# Designing a minibinder against a molybdopterin synthase sulfur carrier subunit

The site on this gammaproteobacterial molybdopterin synthase sulfur carrier subunit poses a mixed chemical problem. Hydrophobic side chains from strands and loops lie beside acidic residues and accessible backbone, so a binder has to cover nonpolar surface without stranding the polar groups next to it.

Target sequence: MIKVLFFGRLGDIAGAEERKVSVPEQVRTVDDLRQLLGEDGEALAKALNEPQVMVAVNQDLVEWDHVFEDEDEVAFLPPVTGG

Starting binder, 79 residues: QLREFRDKNPMFKIIARNLERFFTKEEALEIFEYFLKEGKEGAKEYEELAKESEEAREEYELAKISIKNSKKVLEKLYQ

Predicted complex (target, then binder):
């Protein structure tokens, strides 16, 4: 089981700032996790796939192919700048 | 419920923690100039509301902290 954090607008769209998620074994990367979470609804899927969305594992920013471990904290950060 | 800077400040911390490893200098400048701008705008917005509400007072103080921290990061980047 992992903890998922949604910062800023992502939390509004997700309906919660924090979720505990049981992930299937085939969900290994943070990109896989993004796709799994997007199955909840098209609004969240669209938001998590926006350009410049970032992901952190245990407060370290990572690339989308990063493999997370059980009990990790995975945070999604919305685009910071621009428009 | 007012949560603007309470929500932004942990995100700021993550970005600042990863600054040199994950961002170019140009990217870091853009991000922290934006945080500085948002902090200043928030402080102006919450200054009067803070006289009437503890929630707004807390956000005002957090906005000032965001300004201070953004300035420190920017000072290091401009060296």
């Amino acid at each position: 089981m992992i903890k998922v954090l949604f910062f800023g607008r992502l939390g509004d769209i997700a309906g919660a700032e924090e979720r505990k998620v049981s992930v299937p074994e085939q969900v290994r990367t943070v990109d896989d996790l993004r796709q799994l979470l997007g199955e909840d609804g098209e609004a969240l899927a669209k938001a998590l796939n926006e350009p410049q969305v970032m992901v952190a594992v245990n407060q370290d920013l990572v690339e989308w192919d990063h493999v997370f471990e059980d009990e990790d904290e995975v945070a999604f950060l919305p685009p910071v700048t621009g428009g | 419920q007012l949560r603007e800077f309470r929500d932004k400040n942990p995100m700021f911390k993550i970005i600042a923690r990863n600054l040199e490893r994950f961002f170019t200098k140009e990217e870091a400048l853009e991000i922290f100039e934006y945080f500085l701008k948002e902090g200043k705008e928030g402080a102006k917005e919450y200054e009067e509301l803070a006289k009437e509400s503890e929630e707004a007072r807390e956000e005002y103080e957090l906005a000032k902290i965001s300004i201070k921290n953004s300035k420190k990061v920017l000072e290091k980047l401009y060296q």

All structures and binding changes described here were predicted by computation, not observed in experiments. Every substitution was made in the binder, and each candidate was compared with the parent, the best design up to that point.

## 1. I15F

With I15F, predicted binding was essentially unchanged, and the starting design remained the parent. In helix 1, isoleucine had rested against target L77, while phenylalanine also reached M54 and V80. However, binder Y34 lost target T81 and binder F35 lost target V80, which may have offset the wider coverage.

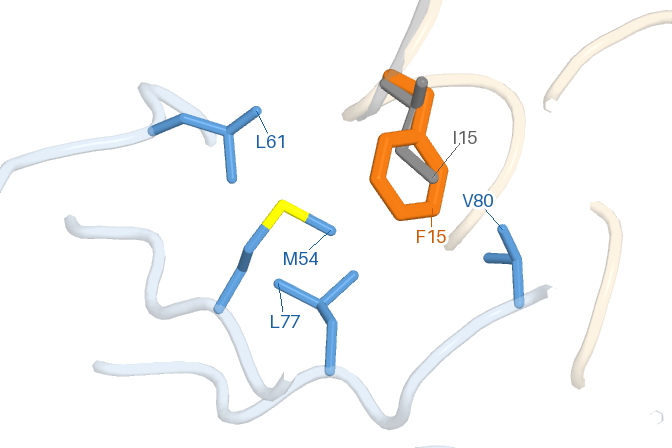
I15F beside target M54, L61, L77 and V80, with the old side chain gray, the new one orange and target residues blue, as in all close-ups. Only one of the repeated predictions is pictured each time, with dashes for its possible hydrogen bonds; only those that persist from model to model count as bonds in the text.

## 2. F35L

F35L was predicted to be tolerated, but was not retained. The helix 2 phenylalanine had lain against target V80, whereas the smaller leucine made no persistent contact. That interaction appeared to be dispensable.

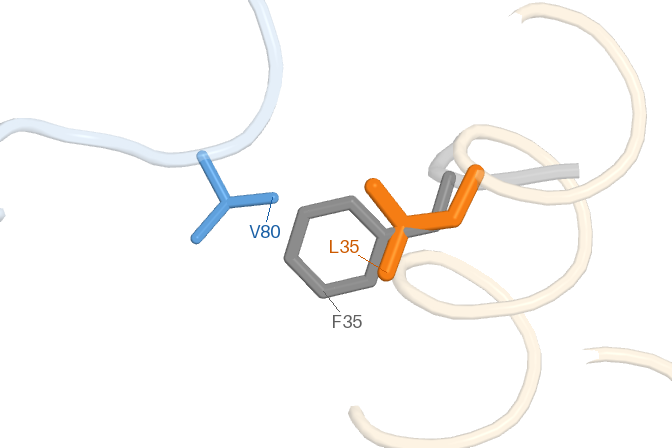
F35L near target V80.

## 3. M11Q, I31M and F35L

Combining M11Q, I31M and F35L gave a poorer predicted binder, which was set aside. Its position on the target could not be modelled reliably. In the parent, binder M11 had nestled among target F7, L77 and P78, while binder I31 only grazed V80 and T81. Since F35L alone was tolerated, suspicion fell on the other substitutions, particularly the polar glutamine in a hydrophobic patch, although neither was isolated.

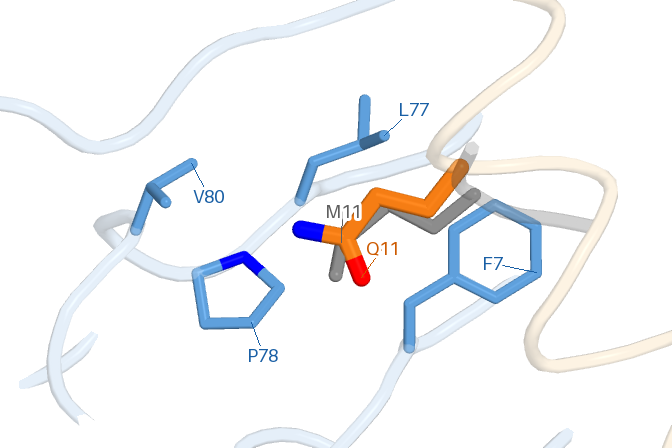
M11Q with target F7, L77, P78 and V80.

## 4. F23P and I31S

The candidate carrying F23P and I31S was far inferior by the score and was discarded, with no dependable binding arrangement. Binder F23, in the loop after helix 1, had covered target M54 and L61. Proline would remove that aromatic surface and constrain the loop, while serine at 31 might loosen the binder's own core. Either could have contributed.

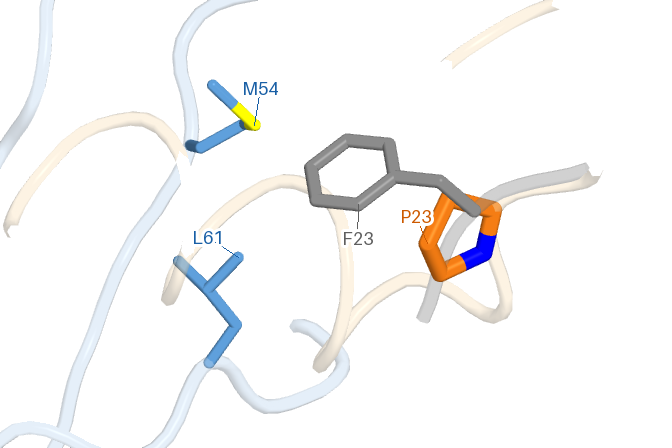
F23P near target M54 and L61, with the variant overlaid on the earlier design's pose.

## 5. D7N, I14M and R17E

Together, D7N, I14M and R17E greatly reduced predicted binding, and the parent stood. The candidate's placement was uncertain. Binder D7 had sat near the like-charged target E17, and binder I14 against target F7, Q59 and L61. Binder R17 had hydrogen-bonded to the backbone of target Q59 and formed a salt bridge with D60. Glutamate could do neither and would repel D60, a plausible but unisolated cause.

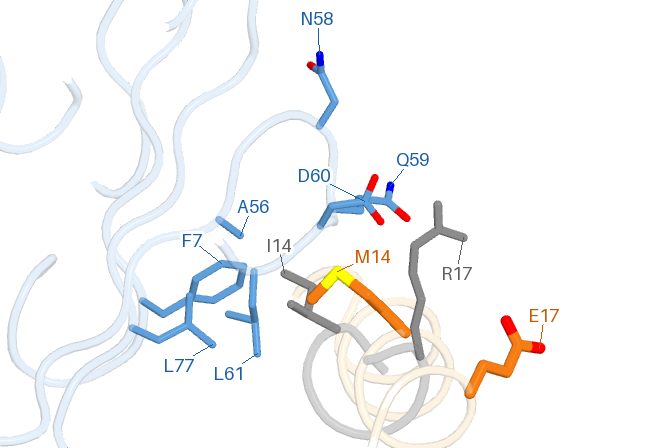
I14M and R17E near target F7, Q59, D60 and L61, with the variant superimposed on the earlier design's pose.

## 6. P10A

P10A was predicted to be advantageous, and this candidate became the parent. Both proline and alanine touched target F7, so the contacts did not explain the gain. Alanine favors helices and restores a backbone NH, so it may have suited this early part of helix 1 better.

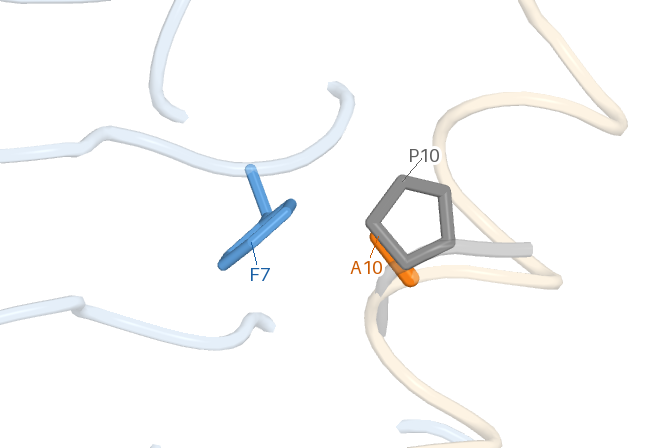
P10A beside target F7.

## 7. M11F

The M11F candidate was expected to be a weaker binder and was not kept. Phenylalanine preserved methionine's contacts with target F7, L77 and P78 and added V80. Elsewhere, the parent's salt bridge from binder R3 to target D12 disappeared, as did the contact between binder I15 and target M54. The rigid ring may have shifted the helix where flexible methionine had fitted comfortably.

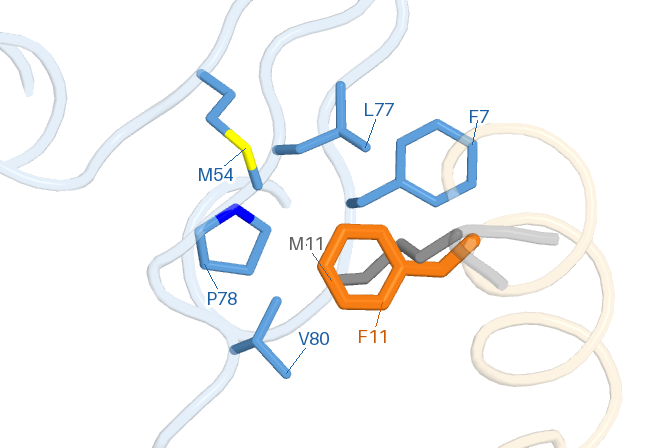
M11F among target F7, M54, L77, P78 and V80.

## 8. R17F, R21Y and Y34A

R17F, R21Y and Y34A were jointly predicted to be severely damaging, and none was carried forward. No trustworthy complex emerged. In the parent, binder R17, R21 and Y34 had hydrogen-bonded to the target backbone at Q59, L61 and V80, respectively. The substitutions removed or altered all those donors and eliminated the charge facing target D60, probably too much polar complementarity to lose at once.

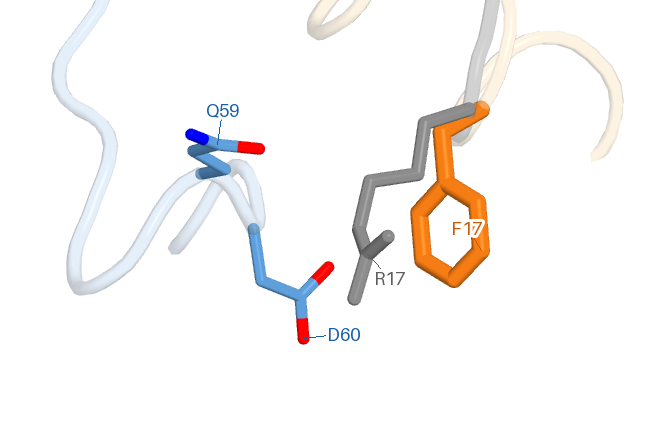
R17F beside target Q59 and D60.

## 9. E30A

E30A left predicted binding about the same, so the parent was unchanged. The helix 2 glutamate had leaned on target T81, which alanine scarcely reached. This peripheral contact seemed to contribute little.

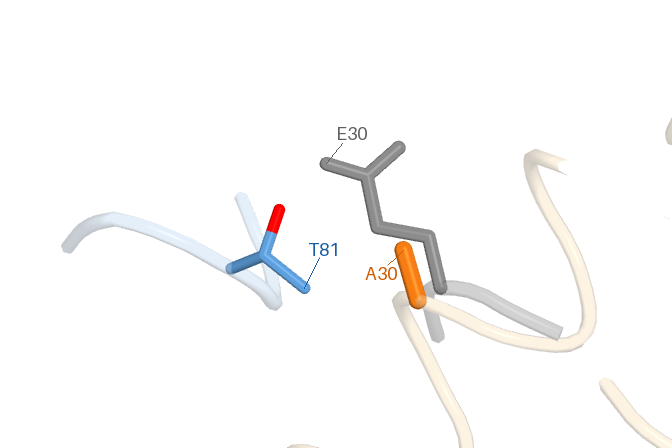
E30A near target T81.

## 10. R17L, F22I and F23Y

With R17L, F22I and F23Y, the candidate was a much poorer predicted binder and was dropped. Its orientation on the target was unresolved. Leucine could not reproduce the bonds from binder R17 to target Q59 and D60. Isoleucine removed the ring covering target L61 and V62, and tyrosine added a hydroxyl to the ring that had faced M54 and L61. Their separate effects remained unknown.

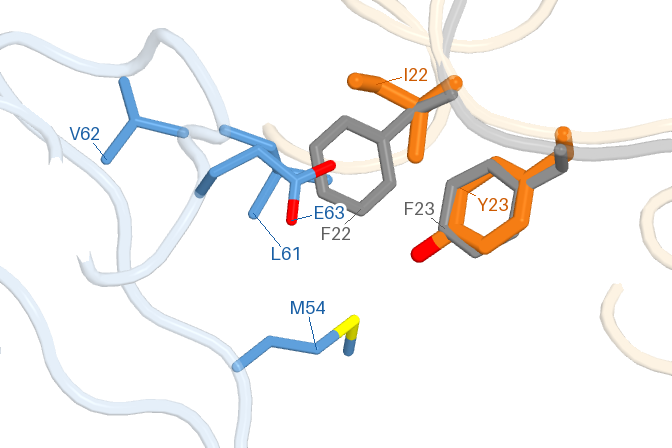
F22I and F23Y with target M54, L61, V62 and E63.

## 11. R21M and E30Q

The pairing of R21M and E30Q was inferior by the score and was not adopted. Methionine lost arginine's hydrogen bond to the backbone of target L61 and found no lasting replacement, while glutamine merely brushed target T81. Because E30A had similarly loosened the T81 contact without penalty, the missing hydrogen bond was the likelier explanation.

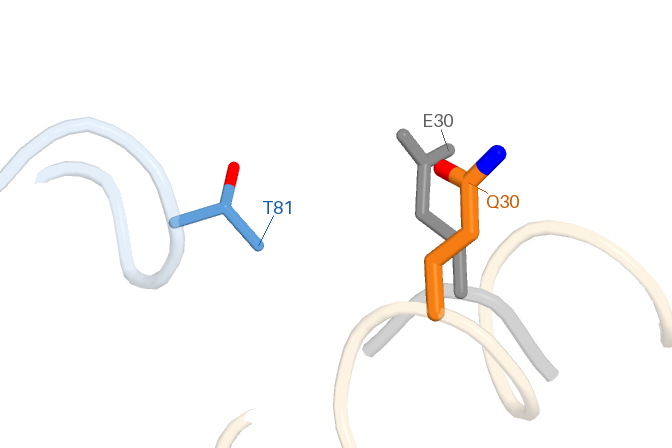
E30Q near target T81.

## 12. A10P, F22R and Y34F

A10P, F22R and Y34F reduced predicted binding as a set, leaving the parent in place. Proline still touched target F7 but reversed an earlier gain. Arginine at 22 kept target L61 and gave up V62, while forming a salt bridge with E63. Phenylalanine at 34, lacking the hydroxyl, lost the backbone hydrogen bond and other contact with target V80, keeping only T81. Binder I15 also lost target M54. The new salt bridge evidently did not compensate for the combined changes.

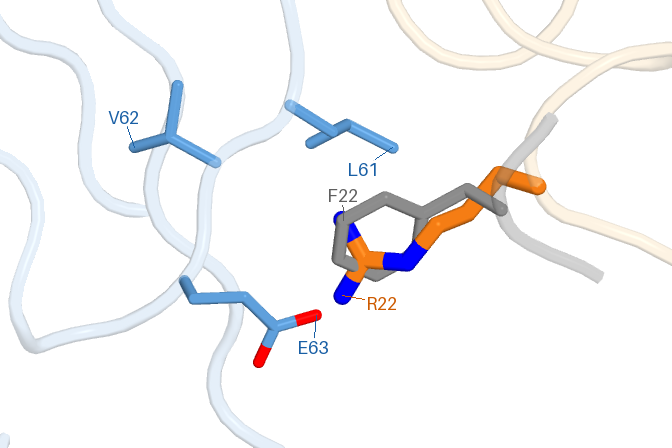
F22R with target L61, V62 and E63.

## 13. A56E

A56E in the binder's helix 3 was predicted to be neutral and was not taken forward. Neither alanine nor glutamate engaged the target consistently, so the added charge had no apparent partner there.

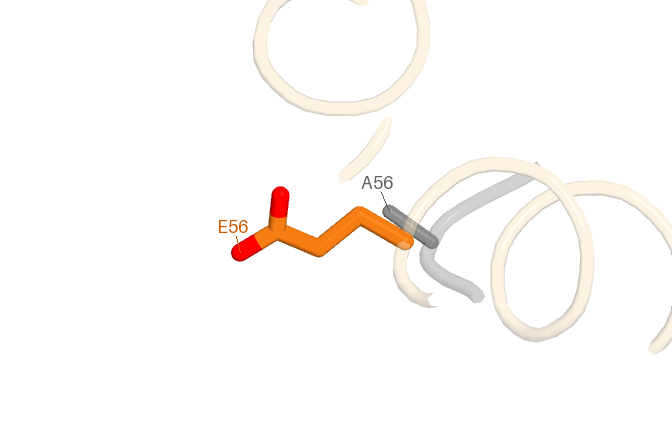
Binder substitution A56E, with no target residue close enough to draw.

## 14. I15F, A28G and E48K

The candidate with I15F, A28G and E48K was superior by the score and became the parent. Position 15 kept target M54 and exchanged L77 for V80, while binder F35 lost V80. Positions 28 and 48, in helix 2, had no sustained target contact before or after. I15F alone had been neutral in the starting design, so the gain could have depended on the A10 background, the other substitutions or their combination.

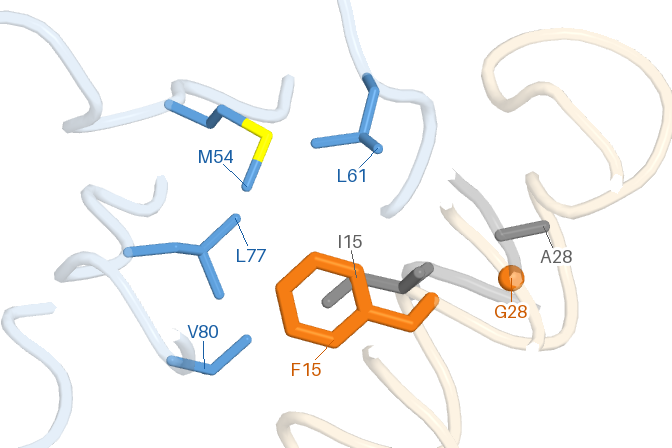
I15F and A28G, shown with target M54, L61, L77 and V80.

## 15. N18V

N18V sharply reduced predicted binding and was rejected, yielding no reliable bound structure. The helix 1 asparagine had hydrogen-bonded to the backbone of target Q59 and L61 while fitting against D60 and L61. Valine is similar in size but has no side-chain donor or acceptor, and would probably leave those backbone groups unsatisfied.

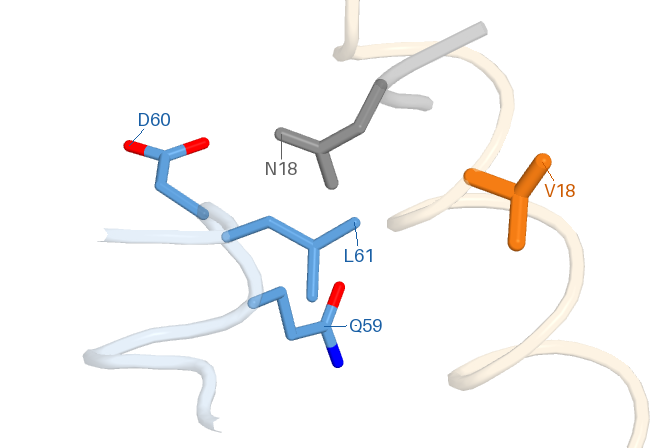
N18V near target Q59, D60 and L61, with the variant placed on the earlier design's pose.

## 16. D7T, E30Y and I31L

D7T, E30Y and I31L produced a poorer predicted binder, and the parent was retained. Threonine removed the like-charge pairing with target E17 and only skimmed F7, G8 and E17. Tyrosine kept the contact with target T81, and leucine sat more firmly against V80. Binder R3 no longer rested on target E17, but otherwise the contacts offered little explanation for the decline.

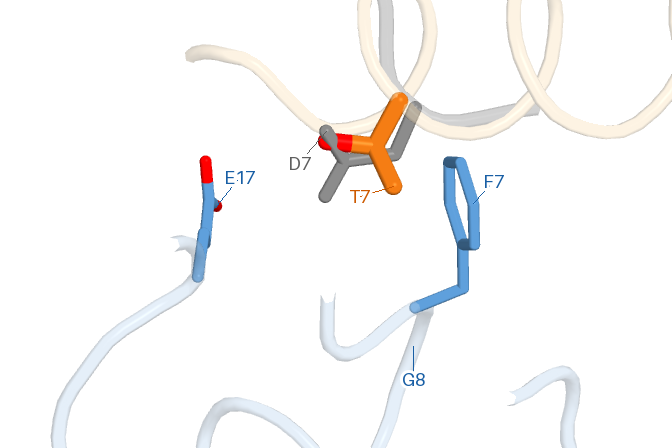
D7T near target F7, G8 and E17.

## 17. F5M and S66I

With F5M and S66I, the candidate was expected to be a stronger binder, and it became the parent. Neither position 5 in helix 1 nor position 66 in helix 3 contacted the target persistently, before or after. An effect on the binder's own fold was possible, but the interface did not account for the result.

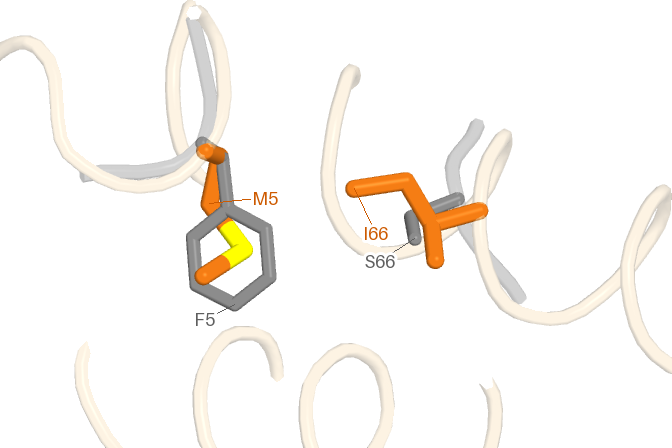
F5M and S66I, with no target residue near enough to show.

## 18. R3E, F15K and F22V

The combination of R3E, F15K and F22V was far inferior by the score and was abandoned. It could not be positioned on the target with confidence. Glutamate reversed the charge of binder R3, which had formed a salt bridge with target E17. Lysine put a charge where binder F15 had met target M54, L61 and V80, and valine shrank the side chain covering L61 and V62. Each was a plausible liability.

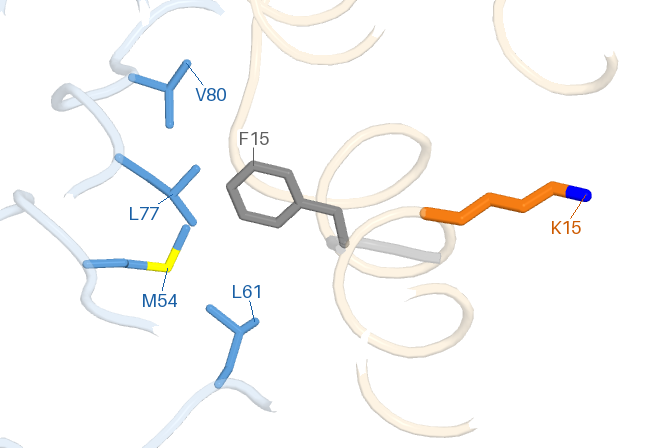
F15K among target M54, L61, L77 and V80.

## 19. N18R

N18R was predicted to be highly damaging and was not kept. Arginine formed a salt bridge with target D60 and touched L61, but lost asparagine's backbone hydrogen bonds. Binder R17 also lost its D60 salt bridge and its packing against Q59, and binder R21 lost its hydrogen bond to L61. Binder F15 gained target L77, to little apparent benefit. As with valine, the result suggested that asparagine's compact hydrogen-bonding geometry was hard to replace.

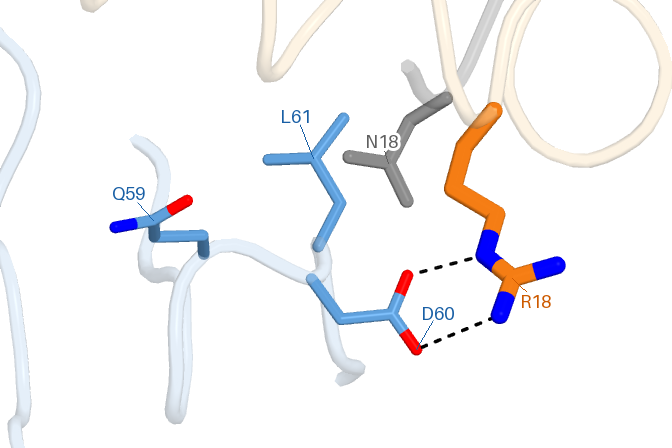
N18R with target Q59, D60 and L61.

## The final design and what the target wants

The best design was candidate 17, carrying F5M, P10A, I15F, A28G, E48K and S66I. It was a far better predicted binder than the start, with a confidently modelled interface.

Final sequence: QLREMRDKNAMFKIFARNLERFFTKEEGLEIFEYFLKEGKEGAKEYEKLAKESEEAREEYELAKIIIKNSKKVLEKLYQ

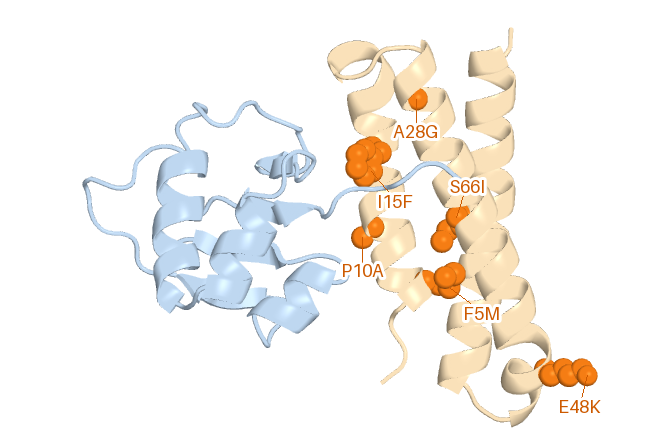
The final complex, with the target pale blue, the binder pale orange and side chains that differ from the start as orange spheres.

The predictions favored a helix 1 that paired with the target's Q59–L61 backbone. The clearest requirement was asparagine at binder position 18, where both valine and arginine cost heavily. Flanking arginines at 17 and 21 supplied further backbone hydrogen bonds, and R17 also balanced target D60, although both were changed only in combinations. At the edge, binder R3 and R6 formed salt bridges with target E17.

Around this polar center, the predictions favored closely fitting hydrophobic side chains. On the binder, alanine at 10 met target F7, and methionine at 11 met F7, L77 and P78. Binder I14 bridged target F7, Q59, L61 and L77, while phenylalanines at 15, 22 and 23 together covered M54, L61, V62 and V80. Helix 2 appeared secondary: binder Y34 touched target V80, but positions 30 and 35 each tolerated a smaller residue.

The predictions argued against proline at binder position 10, a phenylalanine ring at 11 and, less directly, polar or charged residues on the hydrophobic face. Above all, they favored keeping the hydrogen bonds to the target backbone over trading them for a new salt bridge or more nonpolar surface.